# Changing a nanobody against an L,D-TPase domain

The target is an L,D-TPase catalytic domain-containing protein from Bdellovibrionales bacterium RIFOXYC1_FULL_39_130, and the binder is a 120-residue nanobody.

Target: MPELVEERSPNQKADLIFISKSTRQLFLMKNGEAFKEYRISLGLNPTGSKLYKGDFRTPEGLYTISAHEPNSDYHKALRISYPDKNDIKRANDLSKSPGGDIMIHGETNDPGILAKILEALGFENYEDISNDFIYRFNWTRGCIAVRNNEVEEIYNAVKDGTKIWIQP

Starting design: QVQLQESGGGLVQAGGSLRLSCAASGRTDPPHVMAWFRQTPGKEREFVAAIFMHAGNTLYADSVKGRLTISRGNAKNTVSLQMNVLKPDDTAVYYCAAIYVDGDRVTRYWGQGTQVTVSS

Predicted structure:
């Protein structure tokens, strides 16, 4: 686990994104030092690396940021280079699709599966549920979710090609 | 076909305790969420507690917070509800629910219900 070093500049660029799934943290890194930290939401099944489409797991391993998406349904998003060759082989060995479209993204007006689960539990209107409530859950299909202001910070701090290291 | 087997209901005096259990069957994968609801005659079925089976996160209705505890059982498809300091107002039929997520579809299954009666 990296230690957070005193923040230097709001315009500082990262050369690595480090994610700890077990602590639900995302760190922006420069030259081996963390300068910014965020609380994250993971897939509904937060333990274990993604094996195939529909397992609700967030990938583990070393990837890259493959695209910036400024006009996302989740405010803004950064694409992660999942699946890689090993991910594809692993899913094919299980006779399944590896999936794709794994992103770091912001909030949504329609949180998808979590909203449907909450409706099935009798909650009337998910749109009125506080963002603090959402932070209590890993609610994605495998993406990494943060708040809208946080995804903007991350979006502006990294380039396409920046490495992202997702650990258990 | 998904089926839920509830157990542990009965008659108990106010201030007493009861433990309900529920097991889901019919699929090899566990439910995403298991939950308890309750219903008194003439009223709508109301949420009591839920647990997200993979991560262990819990939700409680305000009316039961601190007195009722939902937990996962020993098997991955089981849930229990520990009910302490029971009040006559807790008298109801308690229903287990299991929620499965398949792609974009969320499907809820109900148990048959078990009666809990709290006498003064």
């Amino acid at each position: 686990m990296p230690e957070l070093v005193e923040e230097r500049s709001p315009n500082q660029k990262a050369d690595l994104i480090f994610i700890s799934k077990s602590t639900r943290q995302l760190f922006l890194m420069k030259n081996g030092e963390a300068f910014k930290e965020y609380r994250i939401s993971l897939g509904l099944n937060p333990t274990g690396s993604k094996l195939y489409k529909g397992d609700f797991r967030t990938p583990e391993g070393l990837y890259t940021i493959s695209a910036h998406e400024p006009n996302s349904d989740y405010h803004k998003a950064l694409r992660i280079s999942y699946p890689d060759k090993n991910d594809i082989k692993r899913a094919n060995d299980l006779s399944k699709s590896p999936g794709g479209d794994i992103m770091i993204h912001g909030e949504t007006n329609d949180p998808g599966i979590l909203a449907k689960i909450l409706e099935a539990l009798g909650f009337e209107n998910y749109e009125d549920i506080s963002n603090d409530f959402i932070y209590r859950f890993n609610w994605t299909r495998g993406c990494i979710a943060v708040r809208n202001n946080e995804v903007e910070e991350i979006y502006n701090a990294v380039k396409d090609g920046t490495k992202i290291w997702i650990q258990p | 076909q998904v089926q839920l087997q509830e157990s542990g209901g009965g008659l108990v005096q106010a201030g007493g305790s009861l433990r309900l259990s529920c097991a889901a069957s019919g699929r090899t994968d566990p439910p995403h969420v298991m939950a308890w609801f309750r219903q008194t005659p003439g009223k709508e079925r109301e949420f009591v507690a839920a647990i997200f089976m993979h991560a262990g996160n819990t939700l409680y209705a305000d009316s039961v917070k601190g007195r009722l505890t939902i937990s996962r059982g020993n098997a991955k498809n089981t849930v229990s509800l520990q009910m302490n300091v029971l009040k006559p107002d807790d008298t109801a039929v308690y229903y287990c629910a299991a929620i499965y997520v398949d792609g974009d579809r969320v499907t809820r299954y109900w148990g048959q219900g078990t009666q809990v009666t709290v006498s003064s």

The starting design sits against a largely hydrophobic patch of target helices and loops. Binder V33, F37, F47, A50 and I99 gather around target L121. CDR2 covers target L114, I117 and F137, while CDR3 lies along I113, K116 and I117 and makes polar contacts with target R141.

Numbering is sequential along each chain, with no antibody scheme applied. All structures are computed, as is every verdict on whether a change helps, harms or preserves binding; nothing is measured. Each round modifies the incumbent, the best design so far.

## Round 1: H32->F + G103->D

H32->F + G103->D is predicted to boost binding, and the pair becomes part of the incumbent. In CDR1, H32 touches target L44, whereas F32 reaches both L44 and F56. In CDR3, D103 keeps the backbone hydrogen bond that glycine makes to target R141 and adds a salt bridge to it. A nonpolar ring and an acid each suit these partners, but their shares of the gain cannot be separated.

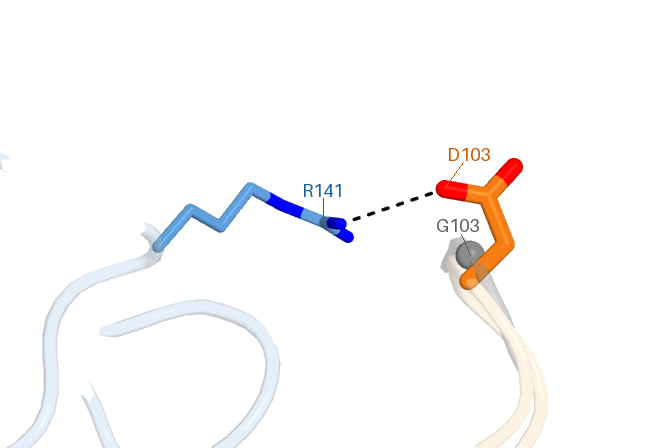
G103->D beside target R141, with the old side chain in gray, the new one in orange and target residues in blue. Only one of the repeated predictions is pictured each time, with dashes for its possible hydrogen bonds; some don't hold up in repeat predictions, and the text doesn't count them.

## Round 2: F52->D

F52->D is inferior by the score and is dropped. In CDR2, F52 rests against target L114, I117 and F137. Aspartate retains only F137, and binder V33 also loses target L121. The likely cost is replacing a broad hydrophobic ring with a short, charged group that is hard to bury.

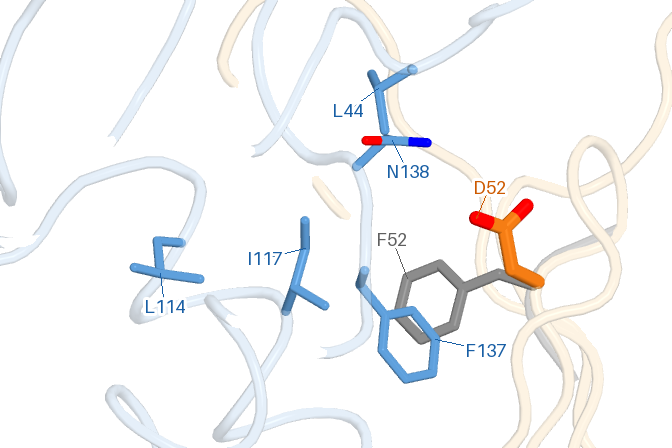
F52->D with target L44, L114, I117, F137 and N138.

## Round 3: V101->D

V101->D is predicted to diminish binding sharply, so valine stays. This CDR3 residue nestles among target F56, I113 and I117. D101 gives up I117 and forms a salt bridge with target R141, while binder D103 loses its own. Binder V33 gains I117, but N57 loses its hydrogen bond to target R136 and L59 leaves F137. The acid seems merely to take over an existing ion pair, at the expense of hydrophobic packing.

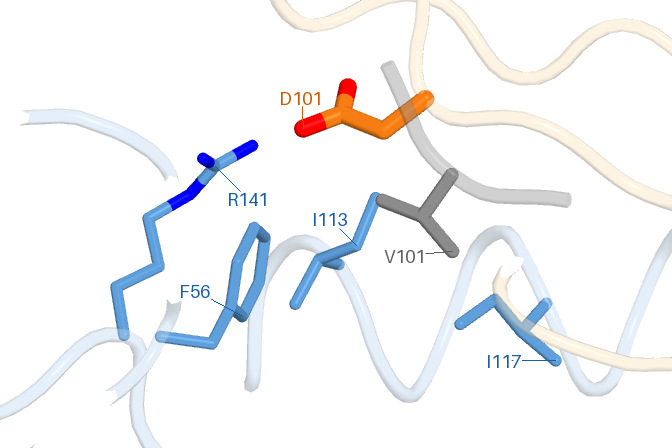
V101->D among target F56, I113, I117 and R141.

## Round 4: M53->L

M53->L leaves the score essentially level, and the incumbent stands. Neither side chain at this CDR2 position keeps steady contact with the target, which probably explains why the hydrophobic swap matters so little.

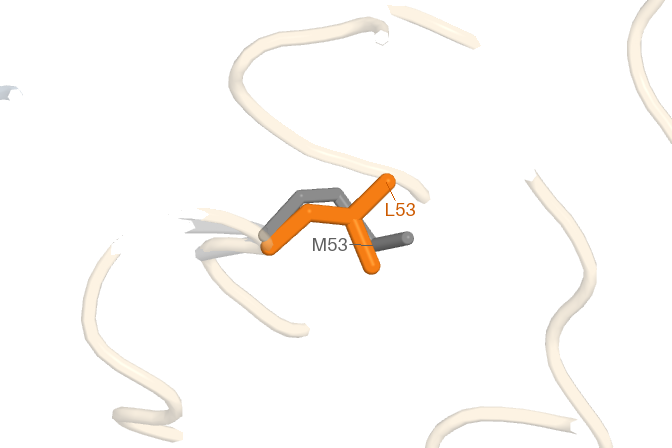
M53->L, with no target residue near enough to draw.

## Round 5: V101->W

V101->W is far inferior by the score and is set aside. Tryptophan keeps target F56 and I113 and reaches L44 and R141, but loses valine's contact with I117. In CDR2, binder F52 parts from target L114, and L59 from F137. Taken with the aspartate result, this suggests that the site needs a side chain that is compact as well as nonpolar.

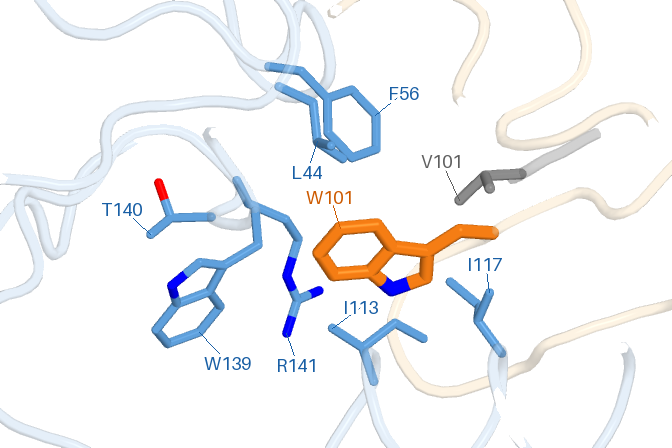
V101->W with target L44, F56, I113, I117 and R141 among its neighbours.

## Round 6: A35->L

A35->L is predicted to diminish binding greatly and is not kept. At the end of CDR1, A35 only grazes target L121. With leucine, the nanobody has no reliably modelled placement, so no new contacts can be described. One possibility is that the longer side chain crowds the space that receives L121.

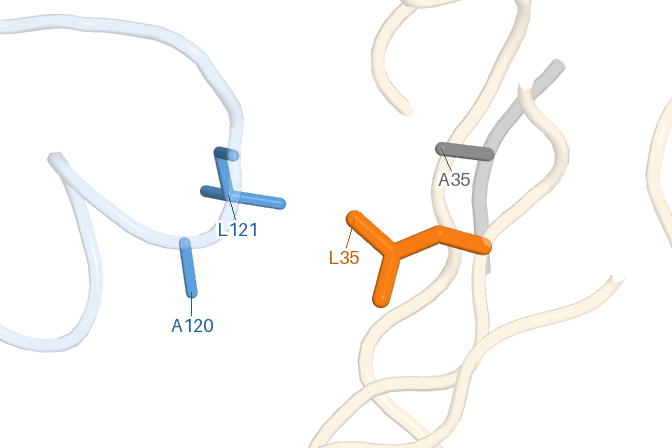
A35->L near target A120 and L121.

## Round 7: V33->Y

With V33->Y the design is much inferior by the score, and the incumbent holds. In CDR1, valine touches target L121, and tyrosine adds I117. However, binder A50 loses L121, binder F52 loses L114 and I117, and binder E44 comes close to the like charge of target E124. The large ring appears to win its contact by displacing its neighbours.

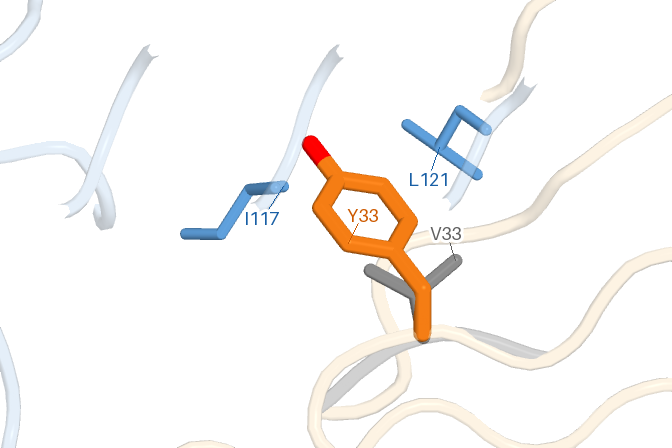
V33->Y by target I117 and L121, with the old binder overlaid on the new pose.

## Round 8: F32->L + D104->F

F32->L + D104->F is predicted to diminish binding by a wide margin, and neither change is retained. L32 preserves the CDR1 contacts with target L44 and F56. In CDR3, D104 has a backbone hydrogen bond to target K116 and a salt bridge to R141, whereas F104 simply leans on R141. Losing an acid between basic residues is the more visible cost, though the pairing leaves that unproven.

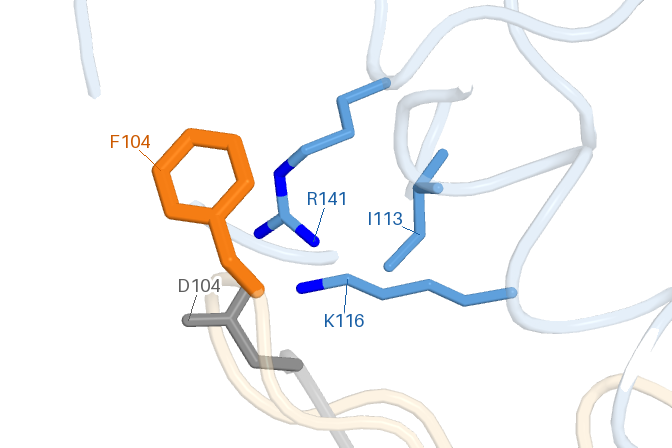
D104->F with target I113, K116 and R141.

## Round 9: F32->D + H54->Y

F32->D + H54->Y proves inferior by the score and is discarded. Unlike phenylalanine, D32 holds neither target L44 nor F56, as might be expected of a charge facing nonpolar groups. In CDR2, Y54 still touches target N45 but lacks the hydrogen bond that histidine makes there. Either loss could contribute.

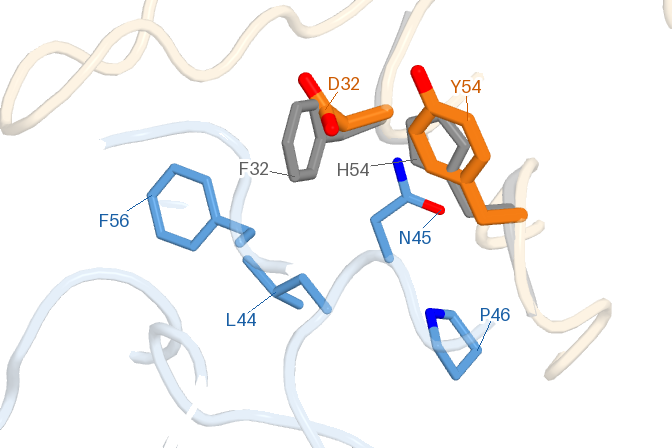
H54->Y and F32->D near target L44, N45, P46 and F56.

## Round 10: L59->F + I99->L

L59->F + I99->L is predicted to diminish binding, leaving the incumbent in place. In CDR2, F59 adds target L118 to leucine's contacts with F133 and F137. In CDR3, L99 adds target I117 to isoleucine's A120 and L121. Both remain hydrophobic and touch more of the target, so the contacts do not explain the decline.

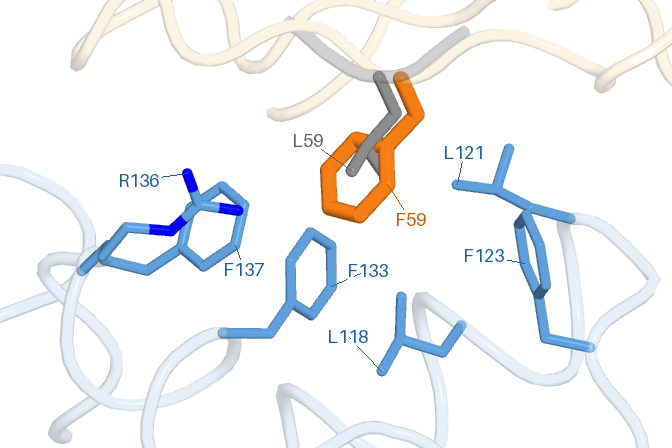
L59->F with target L118, L121, F123, F133, R136 and F137.

## Round 11: N57->Q + L59->Y

By the score, N57->Q + L59->Y is inferior, and it goes no further. Q57 retains asparagine's hydrogen bond to the target R136 backbone and its contact with F137, and also lies against R136. Y59 keeps target F133 but trades F137 for F123, while framework F47 of the binder loses target L121. Enlarging both CDR2 residues may disturb the neighbouring packing.

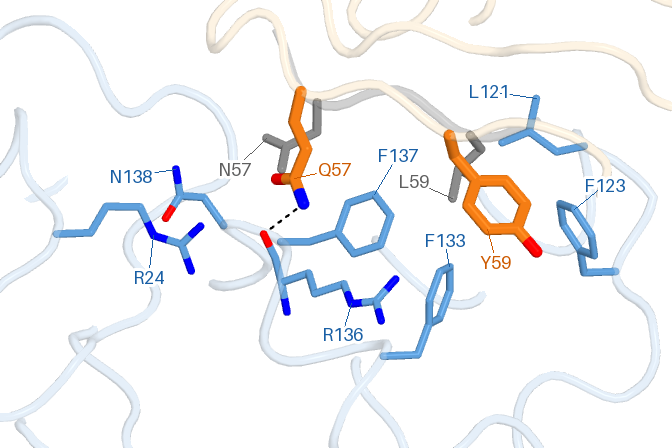
L59->Y and N57->Q with nearby target residues, including L121, F123, F133, R136 and F137.

## Round 12: V106->E + R108->F

V106->E + R108->F is predicted to diminish binding severely and is abandoned. In the incumbent's CDR3, V106 lies on target I113, K116 and I117, and R108 hydrogen-bonds to the backbone of target A120. The variant yields no dependable pose. Glutamate plausibly suits the isoleucines poorly, and phenylalanine's side chain cannot donate that hydrogen bond, but neither effect is isolated.

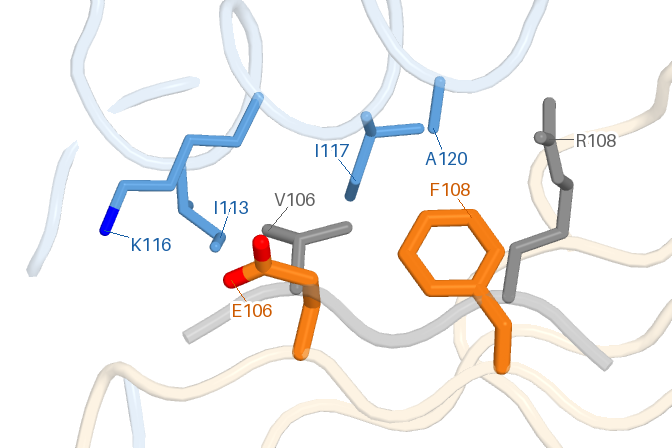
V106->E and R108->F with target I113, K116, I117 and A120.

## Round 13: P30->G

P30->G is superior by the score and joins the incumbent. Neither proline nor glycine at this CDR1 position touches the target consistently, so direct contacts offer no explanation. A freer backbone might let the loop carrying binder F32 and V33 settle more comfortably.

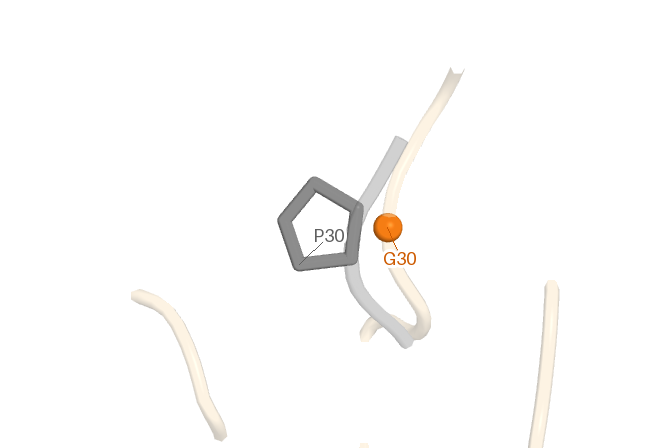
P30->G, with no target residue within drawing range.

## Round 14: A55->D

A55->D is predicted to boost binding and is carried forward. In CDR2, alanine touches target P46. Aspartate preserves that contact and adds a hydrogen bond to target N138. The carboxylate finds an amide partner without sacrificing packing, which probably accounts for the gain.

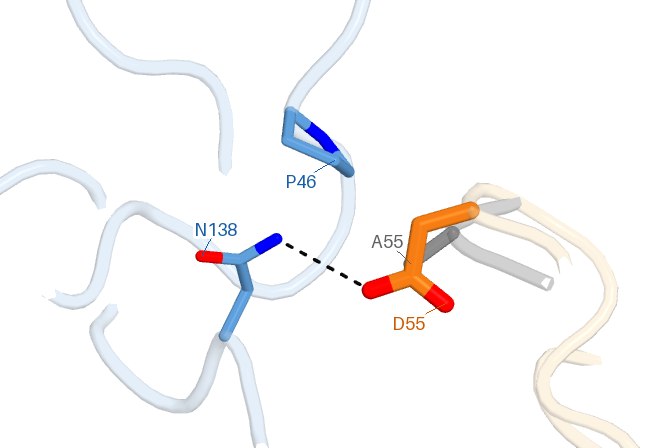
A55->D beside target P46 and N138.

## Round 15: L59->V

L59->V is predicted to leave binding about the same, so leucine remains. In this incumbent, L59 touches target F123 and F133, while valine touches F123 and F137. In CDR3, binder D104 loses its salt bridge to target R141, and R108 no longer rests on A120. The aromatic patch seems to accept either aliphatic residue, and the more distant losses carry no clear net cost.

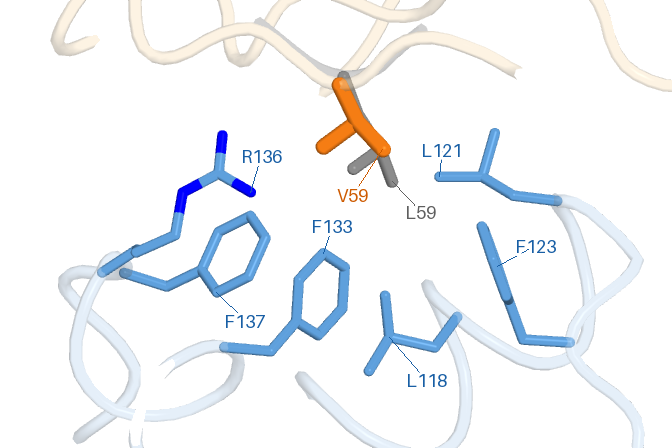
L59->V with target L118, L121, F123, F133, R136 and F137.

## Round 16: F32->M + N57->Y

F32->M + N57->Y comes out inferior by the score and is not adopted. M32 maintains the CDR1 contacts with target L44 and F56. In CDR2, Y57 keeps target F137 and gains F133, but forfeits the hydrogen bond to the R136 backbone. Binder D55 also loses its bond to target N138, and R108 its packing against A120. The added aromatic contact may not repay these losses, although methionine could share the blame.

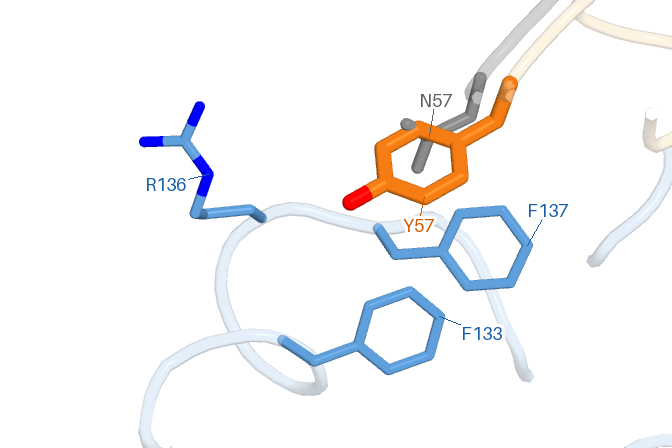
N57->Y with target F133, R136 and F137.

## Round 17: F32->V + I99->H

F32->V + I99->H is predicted to diminish binding, and the incumbent is unchanged. Where F32 of CDR1 lies against target L44 and F56, valine only brushes L44 and I117. In CDR3, histidine makes just marginal contact with target A120 and L121, which isoleucine covers. A shorter side chain at one site and a more polar one at the other both appear to loosen the hydrophobic fit.

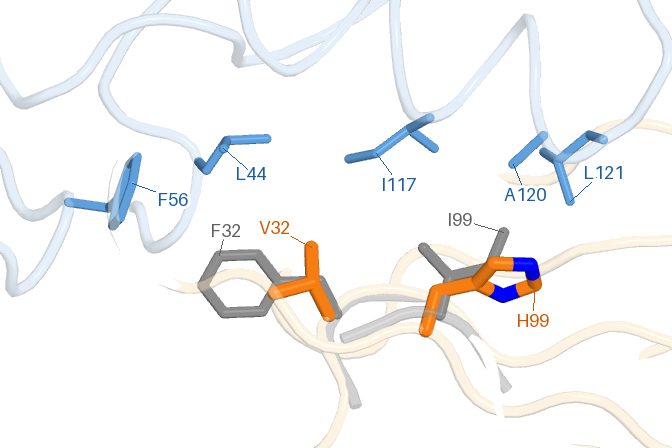
I99->H and F32->V with target L44, F56, I117, A120 and L121.

## Round 18: F32->W

F32->W is roughly on a par by the score, so phenylalanine is kept. Tryptophan holds target L44 and F56 and extends to N45, while binder D103 loses its backbone hydrogen bond to target R141. This CDR1 site apparently has room for a larger ring but gains nothing overall from it.

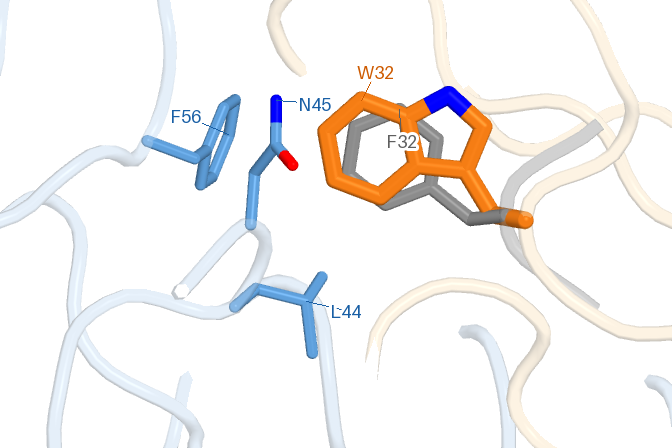
F32->W with target L44, N45 and F56.

## The final design

The best design carries P30->G + H32->F + A55->D + G103->D. It is far superior to the start by the score, and its interface is modelled with confidence.

Final design: QVQLQESGGGLVQAGGSLRLSCAASGRTDGPFVMAWFRQTPGKEREFVAAIFMHDGNTLYADSVKGRLTISRGNAKNTVSLQMNVLKPDDTAVYYCAAIYVDDDRVTRYWGQGTQVTVSS

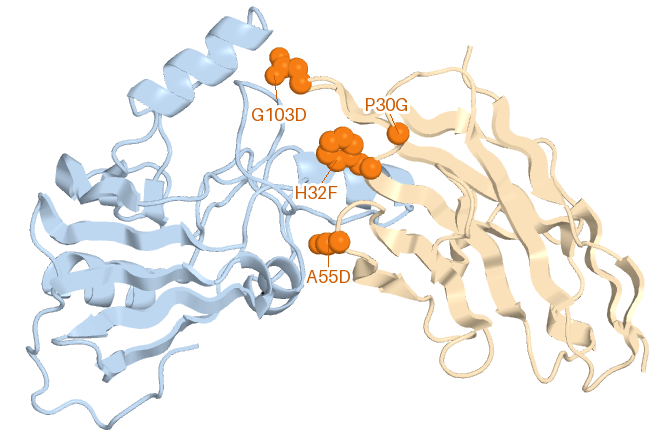
The whole final complex, with the target in pale blue, the binder in pale orange and side chains that differ from the start as orange spheres.

## What this target wants from a binder

The predictions favor a closely fitted hydrophobic centre over target I113, L114, I117 and L121. On the binder, that means a large nonpolar ring at 52, compact valines at 33 and 101, and a small residue at 35. F37, F47, A50, I99 and V106 complete this surface, though none is changed on its own. Position 32 takes phenylalanine or tryptophan against target L44 and F56, and position 59 takes leucine or valine against the target's phenylalanines.

Around that centre, the predictions favor polar groups with specific partners. Binder D55 bonds to target N138, and the best design pairs D103 and D104 with target R141. It also retains N57 and R108, which bond to the target backbone at R136 and A120. Evidence for these last four residues comes mainly from paired changes. Away from the contacts, glycine is favored over proline at binder position 30.

The changes to avoid are an acid at 52 or 101 and added bulk at 33, 35 or 101. A new contact is no guarantee of better predicted binding, particularly when it displaces one that a neighbour already makes.